# Side-chain replacements in a minibinder against Discriminator of mRNA degradation

The binder covers a helix and a neighbouring strand edge on its target, Discriminator of mRNA degradation. The helix mixes acidic and nonpolar side chains, while the strand offers backbone hydrogen bonds. The 79-residue minibinder meets this surface with its first and second helices, its third strand and a loop.

Target sequence: MTKMWWCHGVYNVYEYGRFKMSSTYARRVNAKTQVDAACEIVEWYAEFNAIEYMYEIVTINVVQIDTSLIQ

Starting binder sequence: MSREERERDRRNLVRVMDALAERIEALGGDAAVELRAPDGTSLEMESRDGVSSIYFRSKEPSMSVEELAEILAFALEEE

Here is the predicted structure of the unmutated complex.
């Protein structure tokens, strides 16, 4: 039921509401569906948000990893 | 914020994304769909060649996950 997903995309960083930078991320996520994997990404960056710094996810690309090929 | 409030906001986001994923499936699985709220907040979802792509646009950079999920869930109900 739980699958392995490769999630990658772009995020922005704001400092006190002012745009600071854009960067990319890539993470492996275990989840039942691609939607659940995307939600995990959103939650992860939301946990780092504060008044001083905010991370804004712009794009999430979700691709299922075929674990049979890792062997 | 309470654990219950965080879980409710997660359910809103999942509900929105599931609805868009279902629309893509109804269109044959290789499609792009968009949900746009009146304030310009939007979520676009595209599936192509086994890759799901999700694009977020908020009306402002300080929008929390709670605000985004609530706005998009409301927009979903208005369609």
């Amino acid at each position: 039921m739980t699958k392995m997903w490769w999630c990658h995309g772009v995020y922005n960083v704001y400092e006190y509401g002012r745009f600071k930078m854009s960067s990319t991320y890539a993470r492996r996520v275990n989840a039942k569906t691609q939607v659940d994997a995307a939600c995990e990404i959103v939650e992860w960056y939301a946990e780092f948000n504060a008044i001083e710094y905010m991370y804004e996810i712009v794009t999430i690309n979700v691709v299922q990893i075929d674990t049979s090929l890792i062997q | 914020m309470s654990r219950e409030e965080r879980e409710r906001d997660r359910r809103n986001l999942v509900r929105v994304m599931d609805a868009l994923a279902e629309r893509i499936e109804a269109l044959g699985g290789d499609a792009a769909v968009e949900l746009r709220a009146p304030d310009g907040t939007s979520l676009e979802m595209e599936s192509r060649d086994g890759v799901s792509s999700i694009y977020f646009r908020s009306k402002e950079p300080s929008m929390s996950v709670e605000e985004l999920a609530e706005i998009l869930a409301f927009a979903l109900e208005e369609e």

All structures are computed rather than measured, as is every verdict on whether a replacement strengthens, weakens or maintains binding. Each design is made from the best design so far and compared with it, and only improvements are carried forward.

## The paired strand and the second helix

The first design is Gly50Gln+Ser52Pro+Ile54Met. Binder Gly50 grazes target Val62 and Val63, binder Ser52 pairs its backbone with target Val62, and binder Ile54 both pairs with and rests against target Ile60. Predicted affinity falls steeply, and the binder cannot be placed reliably. Proline lacks an amide hydrogen and may break the strand pairing, although its effect is not isolated here.

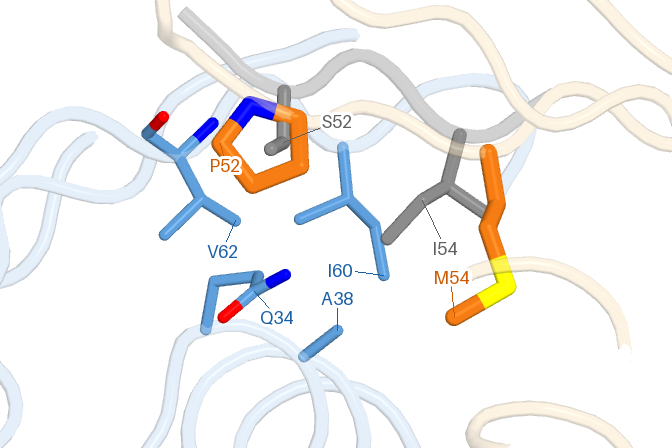
Ile54Met and Ser52Pro laid onto the earlier pose, with old side chains gray, new ones orange, and target Gln34, Ala38, Ile60 and Val62 blue. Only one of the repeated predictions is pictured each time, with dashes for its possible hydrogen bonds; the description keeps to bonds found in a majority of the models.

Phe56Tyr adds a hydroxyl to a strand residue that nestles against target Val42, Ile57 and Ile60 and pairs with the backbone of target Val58. It is predicted to be strongly deleterious. No dependable complex emerges, perhaps because the hydroxyl would be buried without a polar partner.

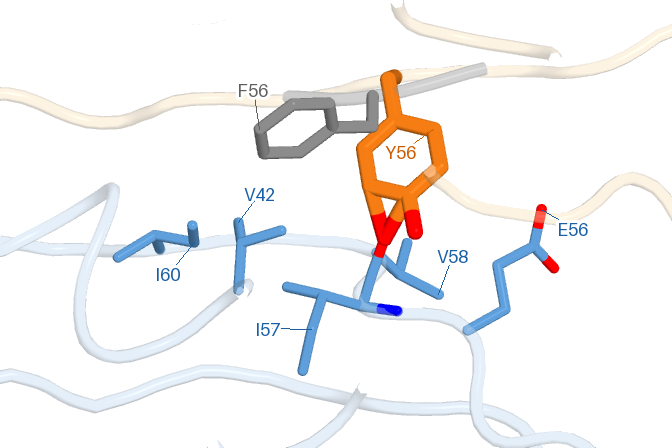
Phe56Tyr among target Val42, Ile57, Val58 and Ile60.

Val65Met lengthens a side chain in the binder's second helix that touches target Val42 and Ala46. This design is predicted to bind more tightly and becomes the best design so far. Methionine keeps only the Val42 contact. Its flexibility may allow a better fit, but the contacts alone do not explain the gain.

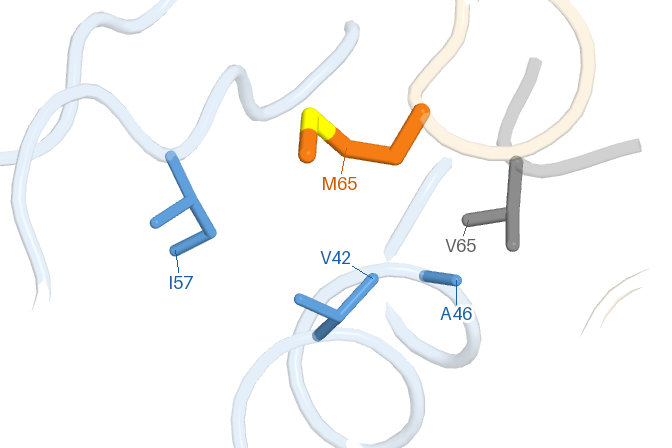
Val65Met beside target Val42, Ala46 and Ile57.

Phe56Ile exchanges the ring lying against target Val42, Ile57 and Ile60 for a smaller, branched side chain. Predicted affinity falls. The backbone bond to target Val58 survives, but the side-chain packing goes, and new contacts from binder Ser62 to target Met54 and binder Met65 to target Glu43 do not compensate. Isoleucine probably cannot fill the space between helix and strand.

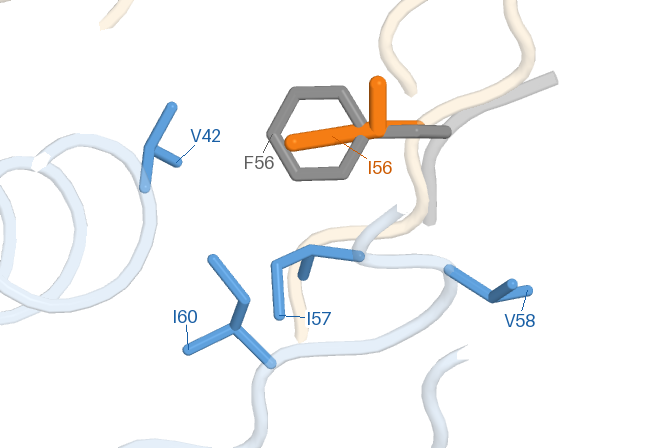
Phe56Ile with target Val42, Ile57, Val58 and Ile60.

Asp18Ile+Val51Lys+Phe56Tyr alters an aspartate that skims target Val35, a valine resting on target Val63, and the same phenylalanine. The combination is expected to hurt badly and yields no trustworthy binding mode. Phe56Tyr could account for this by itself, so little follows about the other replacements.

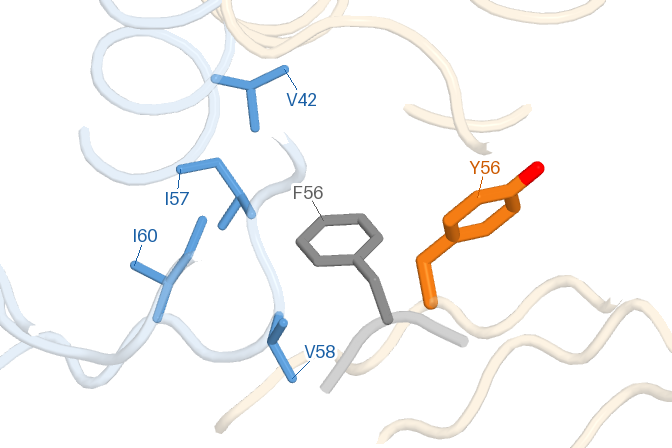
Phe56Tyr overlaid on the earlier pose, near target Val42, Ile57, Val58 and Ile60.

Leu68Gln puts an amide at a second-helix position with no lasting target contact. The replacement is predicted to be beneficial and is carried forward with Val65Met. Glutamine only brushes target Glu56, but a polar group plausibly suits that acidic neighbour better than leucine does.

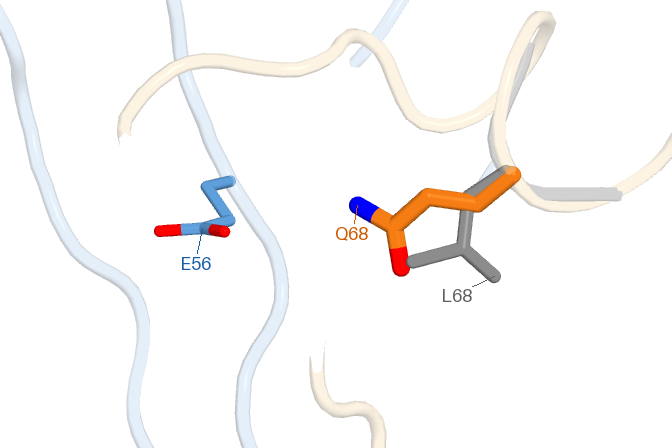
Leu68Gln near target Glu56.

## The rim of the interface

Arg10Asn+Val51Lys+Met65Phe spans the site. Binder Arg10 touches target Cys39 and forms salt bridges with target Glu40 and Glu43; binder Val51 meets target Val63; binder Met65 now lies against target Val42, Glu56 and Ile57. The design is predicted to bind far more weakly, and its placement is uncertain. Lost charge pairing, lost nonpolar contact or crowding by the ring could each contribute.

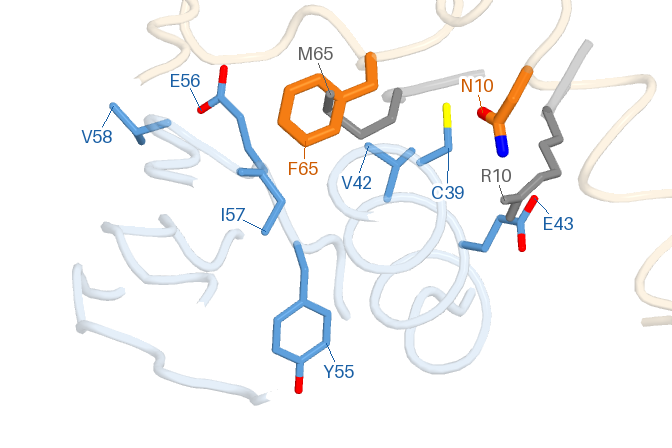
Met65Phe and Arg10Asn with target Cys39, Val42, Glu43, Glu56 and Ile57.

Ser52Leu changes a strand residue that touches target Gln34 and pairs with target Val62. It is predicted to be neutral. Leucine keeps both interactions and reaches target Val35, while binder Gly50 gains a backbone hydrogen bond to target Gln34. Binder Ile54, however, loses its packing against target Ile60, which may cancel the gains.

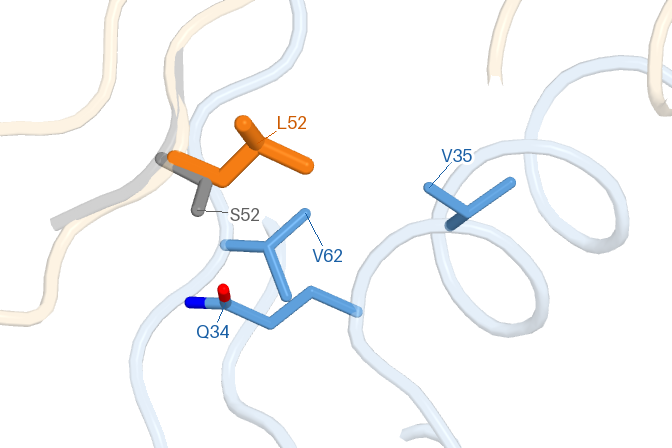
Ser52Leu beside target Gln34, Val35 and Val62.

Ser62Leu enlarges a loop residue resting against target Tyr14. Predicted affinity holds about steady. Leucine touches target Tyr14, Gly17 and Met54 and makes a backbone hydrogen bond to target Glu56, so extra contact at this loop apparently adds little.

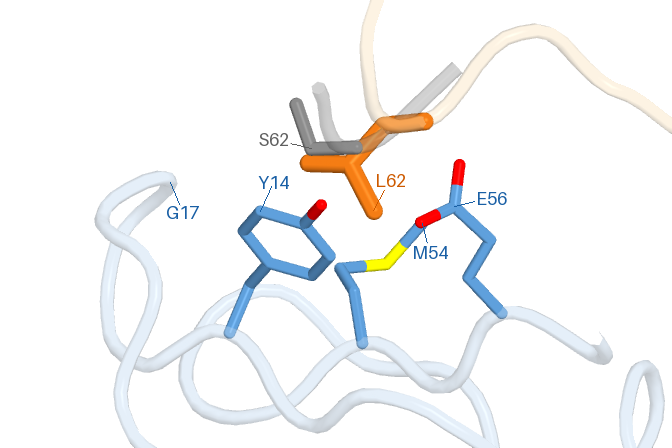
Ser62Leu with target Tyr14, Gly17, Met54 and Glu56.

## The first helix, strand and loop

Val14Tyr places a ring where the binder's first helix meets target Cys39. The design is predicted to bind about as well as the best design so far. Tyrosine retains that contact and adds target Val35, suggesting room for bulk but little reward for it.

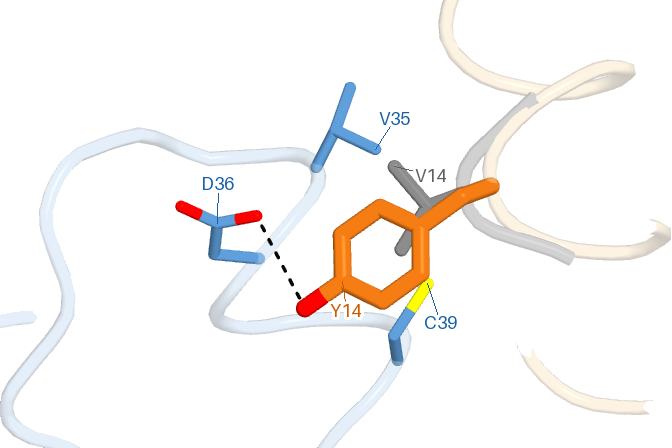
Val14Tyr facing target Val35, Asp36 and Cys39.

Asp18Ala removes a first-helix carboxylate from a residue in only glancing contact with target Val35. Predicted affinity falls sharply, leaving no well-defined complex. The contacts do not explain this result; the aspartate may matter within the binder itself.

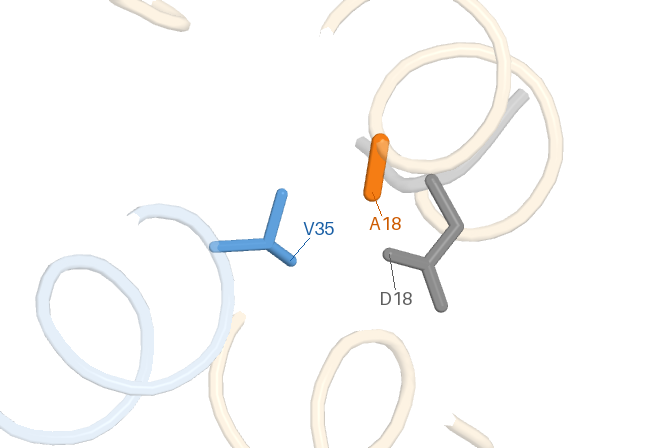
Asp18Ala laid onto the earlier pose, near target Val35.

Ile54Asn makes a polar residue of the strand isoleucine that lies against target Ile60 and pairs with its backbone. This is expected to hurt greatly, and the binder finds no convincing position. Since asparagine can still make backbone hydrogen bonds, the likely costs are lost hydrophobic contact and its lower preference for strands.

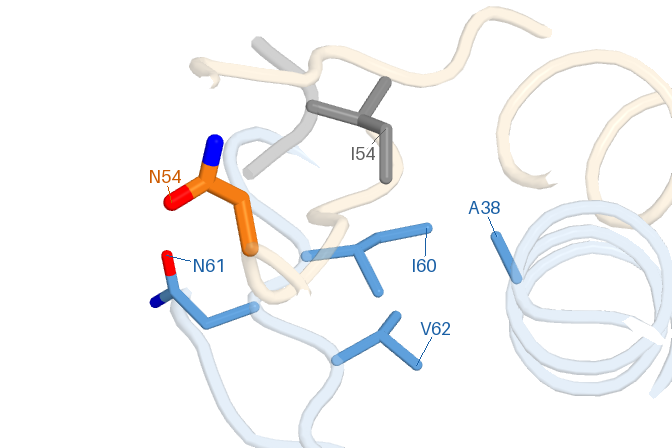
Ile54Asn overlaid on the earlier pose, with target Ala38, Ile60, Asn61 and Val62.

Arg10Asn, now alone, replaces the arginine that touches target Cys39 and bridges to target Glu40 and Glu43. The design is predicted to bind more weakly. Asparagine touches and hydrogen-bonds to Glu43, but a short, neutral amide is probably a poor substitute for a positive charge here. The loss is smaller than with Arg10Asn+Val51Lys+Met65Phe, implying that at least one of those companions also does harm.

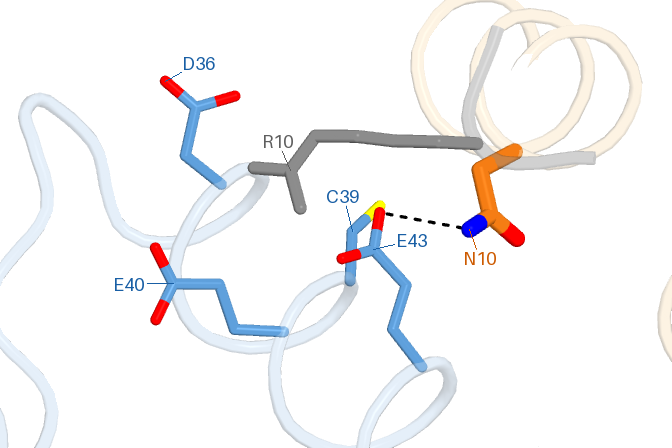
Arg10Asn opposite target Asp36, Cys39, Glu40 and Glu43.

Ile54Gln+Pro61Trp+Ser62Tyr changes the isoleucine on target Ile60 together with the loop residues against target Tyr14. It is predicted to be severely deleterious, with no reliable arrangement of the chains. A polar residue at binder position 54 echoes Ile54Asn, though the bulky loop rings may share responsibility.

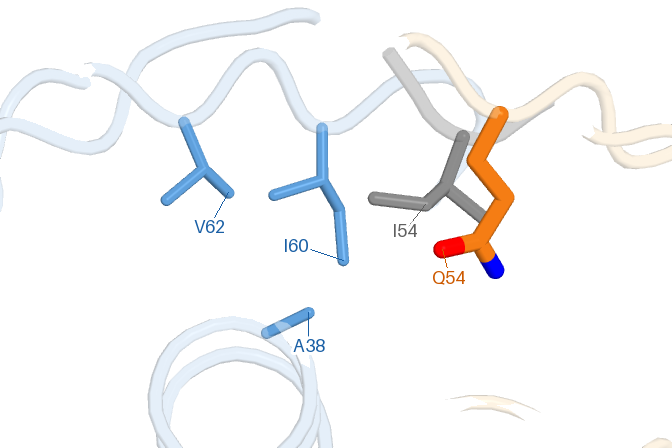
Ile54Gln laid onto the earlier pose, beside target Ala38, Ile60 and Val62.

## Along the target helix

In Asp9Phe+Val14Arg+Ser62Gly, the original aspartate has no persistent target contact, the valine touches target Cys39, and the serine touches target Tyr14. Predicted affinity rises greatly, making this the best design so far. Binder Phe9 covers target Val42, Glu43 and Ala46. Binder Arg14 keeps the Cys39 contact and forms salt bridges with target Asp36 and Glu43, and binder Gly62 makes a backbone hydrogen bond to target Tyr14.

Elsewhere, binder Gln68 gains a hydrogen bond to target Glu56. There are apparent costs too: binder Asp18 approaches the like-charged target Asp36, and binder Met17 and Phe56 lose touch with target Val35 and Ile60, respectively. Added nonpolar burial and a better charge match to the acidic helix probably outweigh these, but no single replacement can be credited.

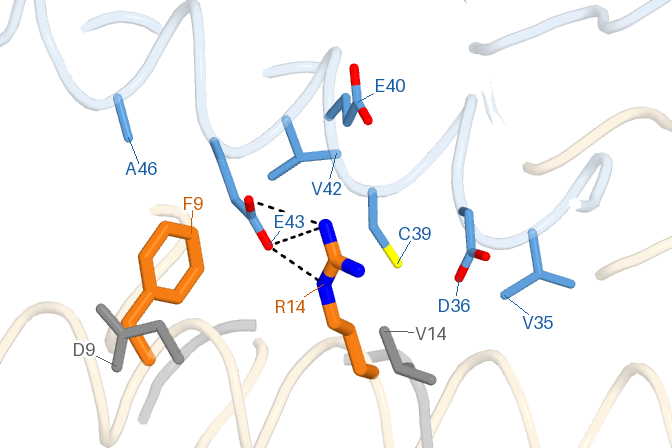
Val14Arg and Asp9Phe along target Asp36, Cys39, Val42, Glu43 and Ala46.

Arg14Lys keeps the charge of the arginine that bridges to target Asp36 and Glu43 and touches target Cys39. The predicted effect is neutral, so arginine stays. Lysine retains only the Asp36 salt bridge, while binder Met17 regains target Val35 and binder Asp18 is no longer close to Asp36. These shifts may balance out.

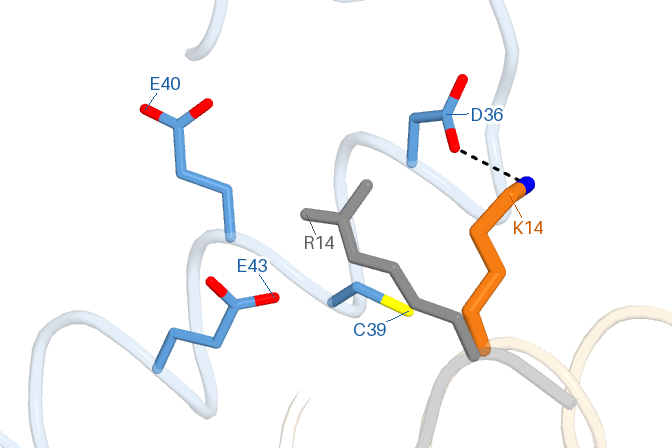
Arg14Lys with target Asp36, Cys39, Glu40 and Glu43.

Glu66Arg reverses a second-helix charge at the fringe of target Ala46 and Asn49. It is expected neither to help nor to hurt. Binder Ser64 gains contact with target Met54, but the arginine has no stable partner on the target, which probably explains why its charge matters little.

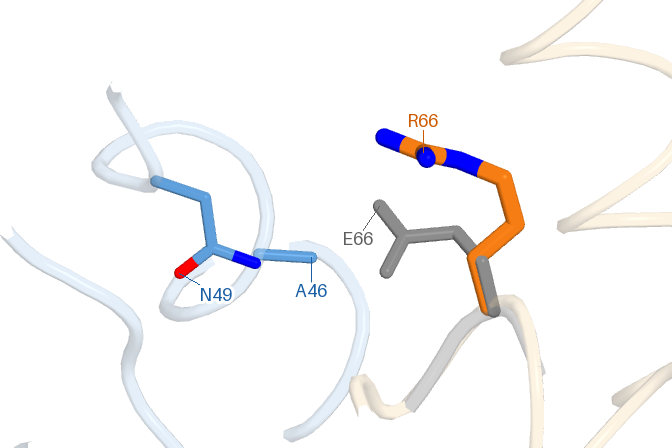
Glu66Arg near target Ala46 and Asn49.

Leu13Tyr enlarges a first-helix residue seated against target Cys39, Val42 and Glu43. The design is predicted to bind much more weakly. Tyrosine keeps only Val42, binder Arg14 loses its bridge to target Glu43, and binder Met17 leaves target Cys39. Binder Phe56 regains target Ile60 and binder Asp18 moves clear of target Asp36, but this is not enough. The ring likely disturbs the close fit between the helices.

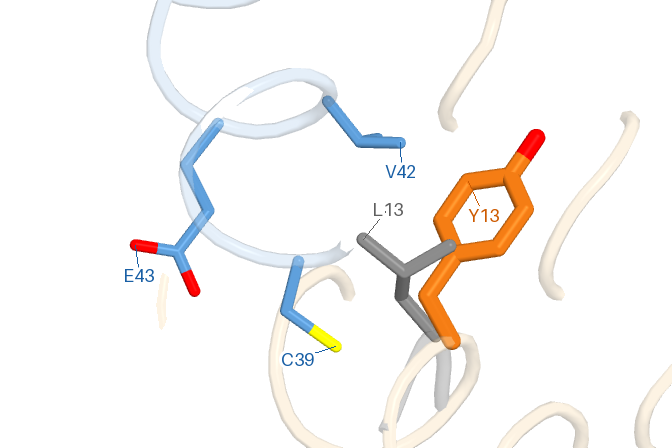
Leu13Tyr against target Cys39, Val42 and Glu43.

## The whole interface

The best design overall carries Asp9Phe+Val14Arg+Ser62Gly+Val65Met+Leu68Gln. It is predicted to bind far more tightly than the start, and its interface is modelled with confidence.

Final binder sequence: MSREERERFRRNLRRVMDALAERIEALGGDAAVELRAPDGTSLEMESRDGVSSIYFRSKEPGMSMEEQAEILAFALEEE

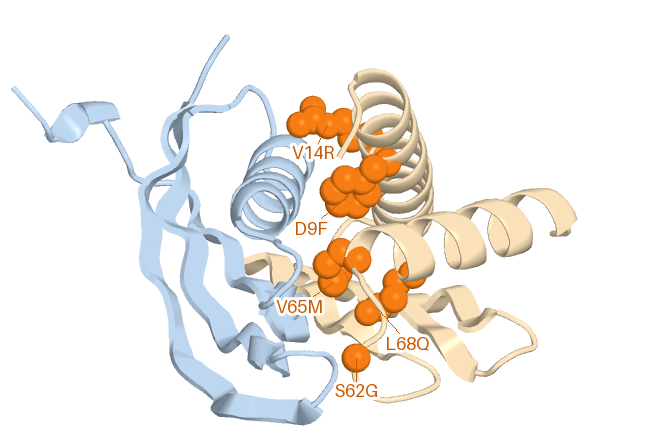
The final complex, with the target pale blue, the binder pale orange and side chains that differ from the start as orange spheres.

Against the target helix, the predictions favor nonpolar side chains flanked by positive charge. Binder Phe9, Leu13 and Met17 cover target Ala38, Cys39, Val42 and Ala46, while binder Arg6, Arg10 and Arg14 pair with the target's acidic Glu47, Glu43 and Asp36. Lysine serves about equally at binder position 14.

Along the strand edge, they favor backbone pairing from binder positions 52, 54 and 56 to target Val62, Ile60 and Val58, with isoleucine at 54 and phenylalanine at 56. The binder's second helix does better with flexible, nonpolar methionine at 65 and polar glutamine at 68, near target Glu56. Binder positions 52 and 62 tolerate leucine, and 66 tolerates arginine, without clear gain.

In the binder, the predictions argue against a polar side chain at 54, tyrosine or isoleucine at 56, tyrosine at 13, loss of the charge at 10 and, for unclear reasons, alanine at 18. Proline in the paired strand is also suspect, though it appears only in combination.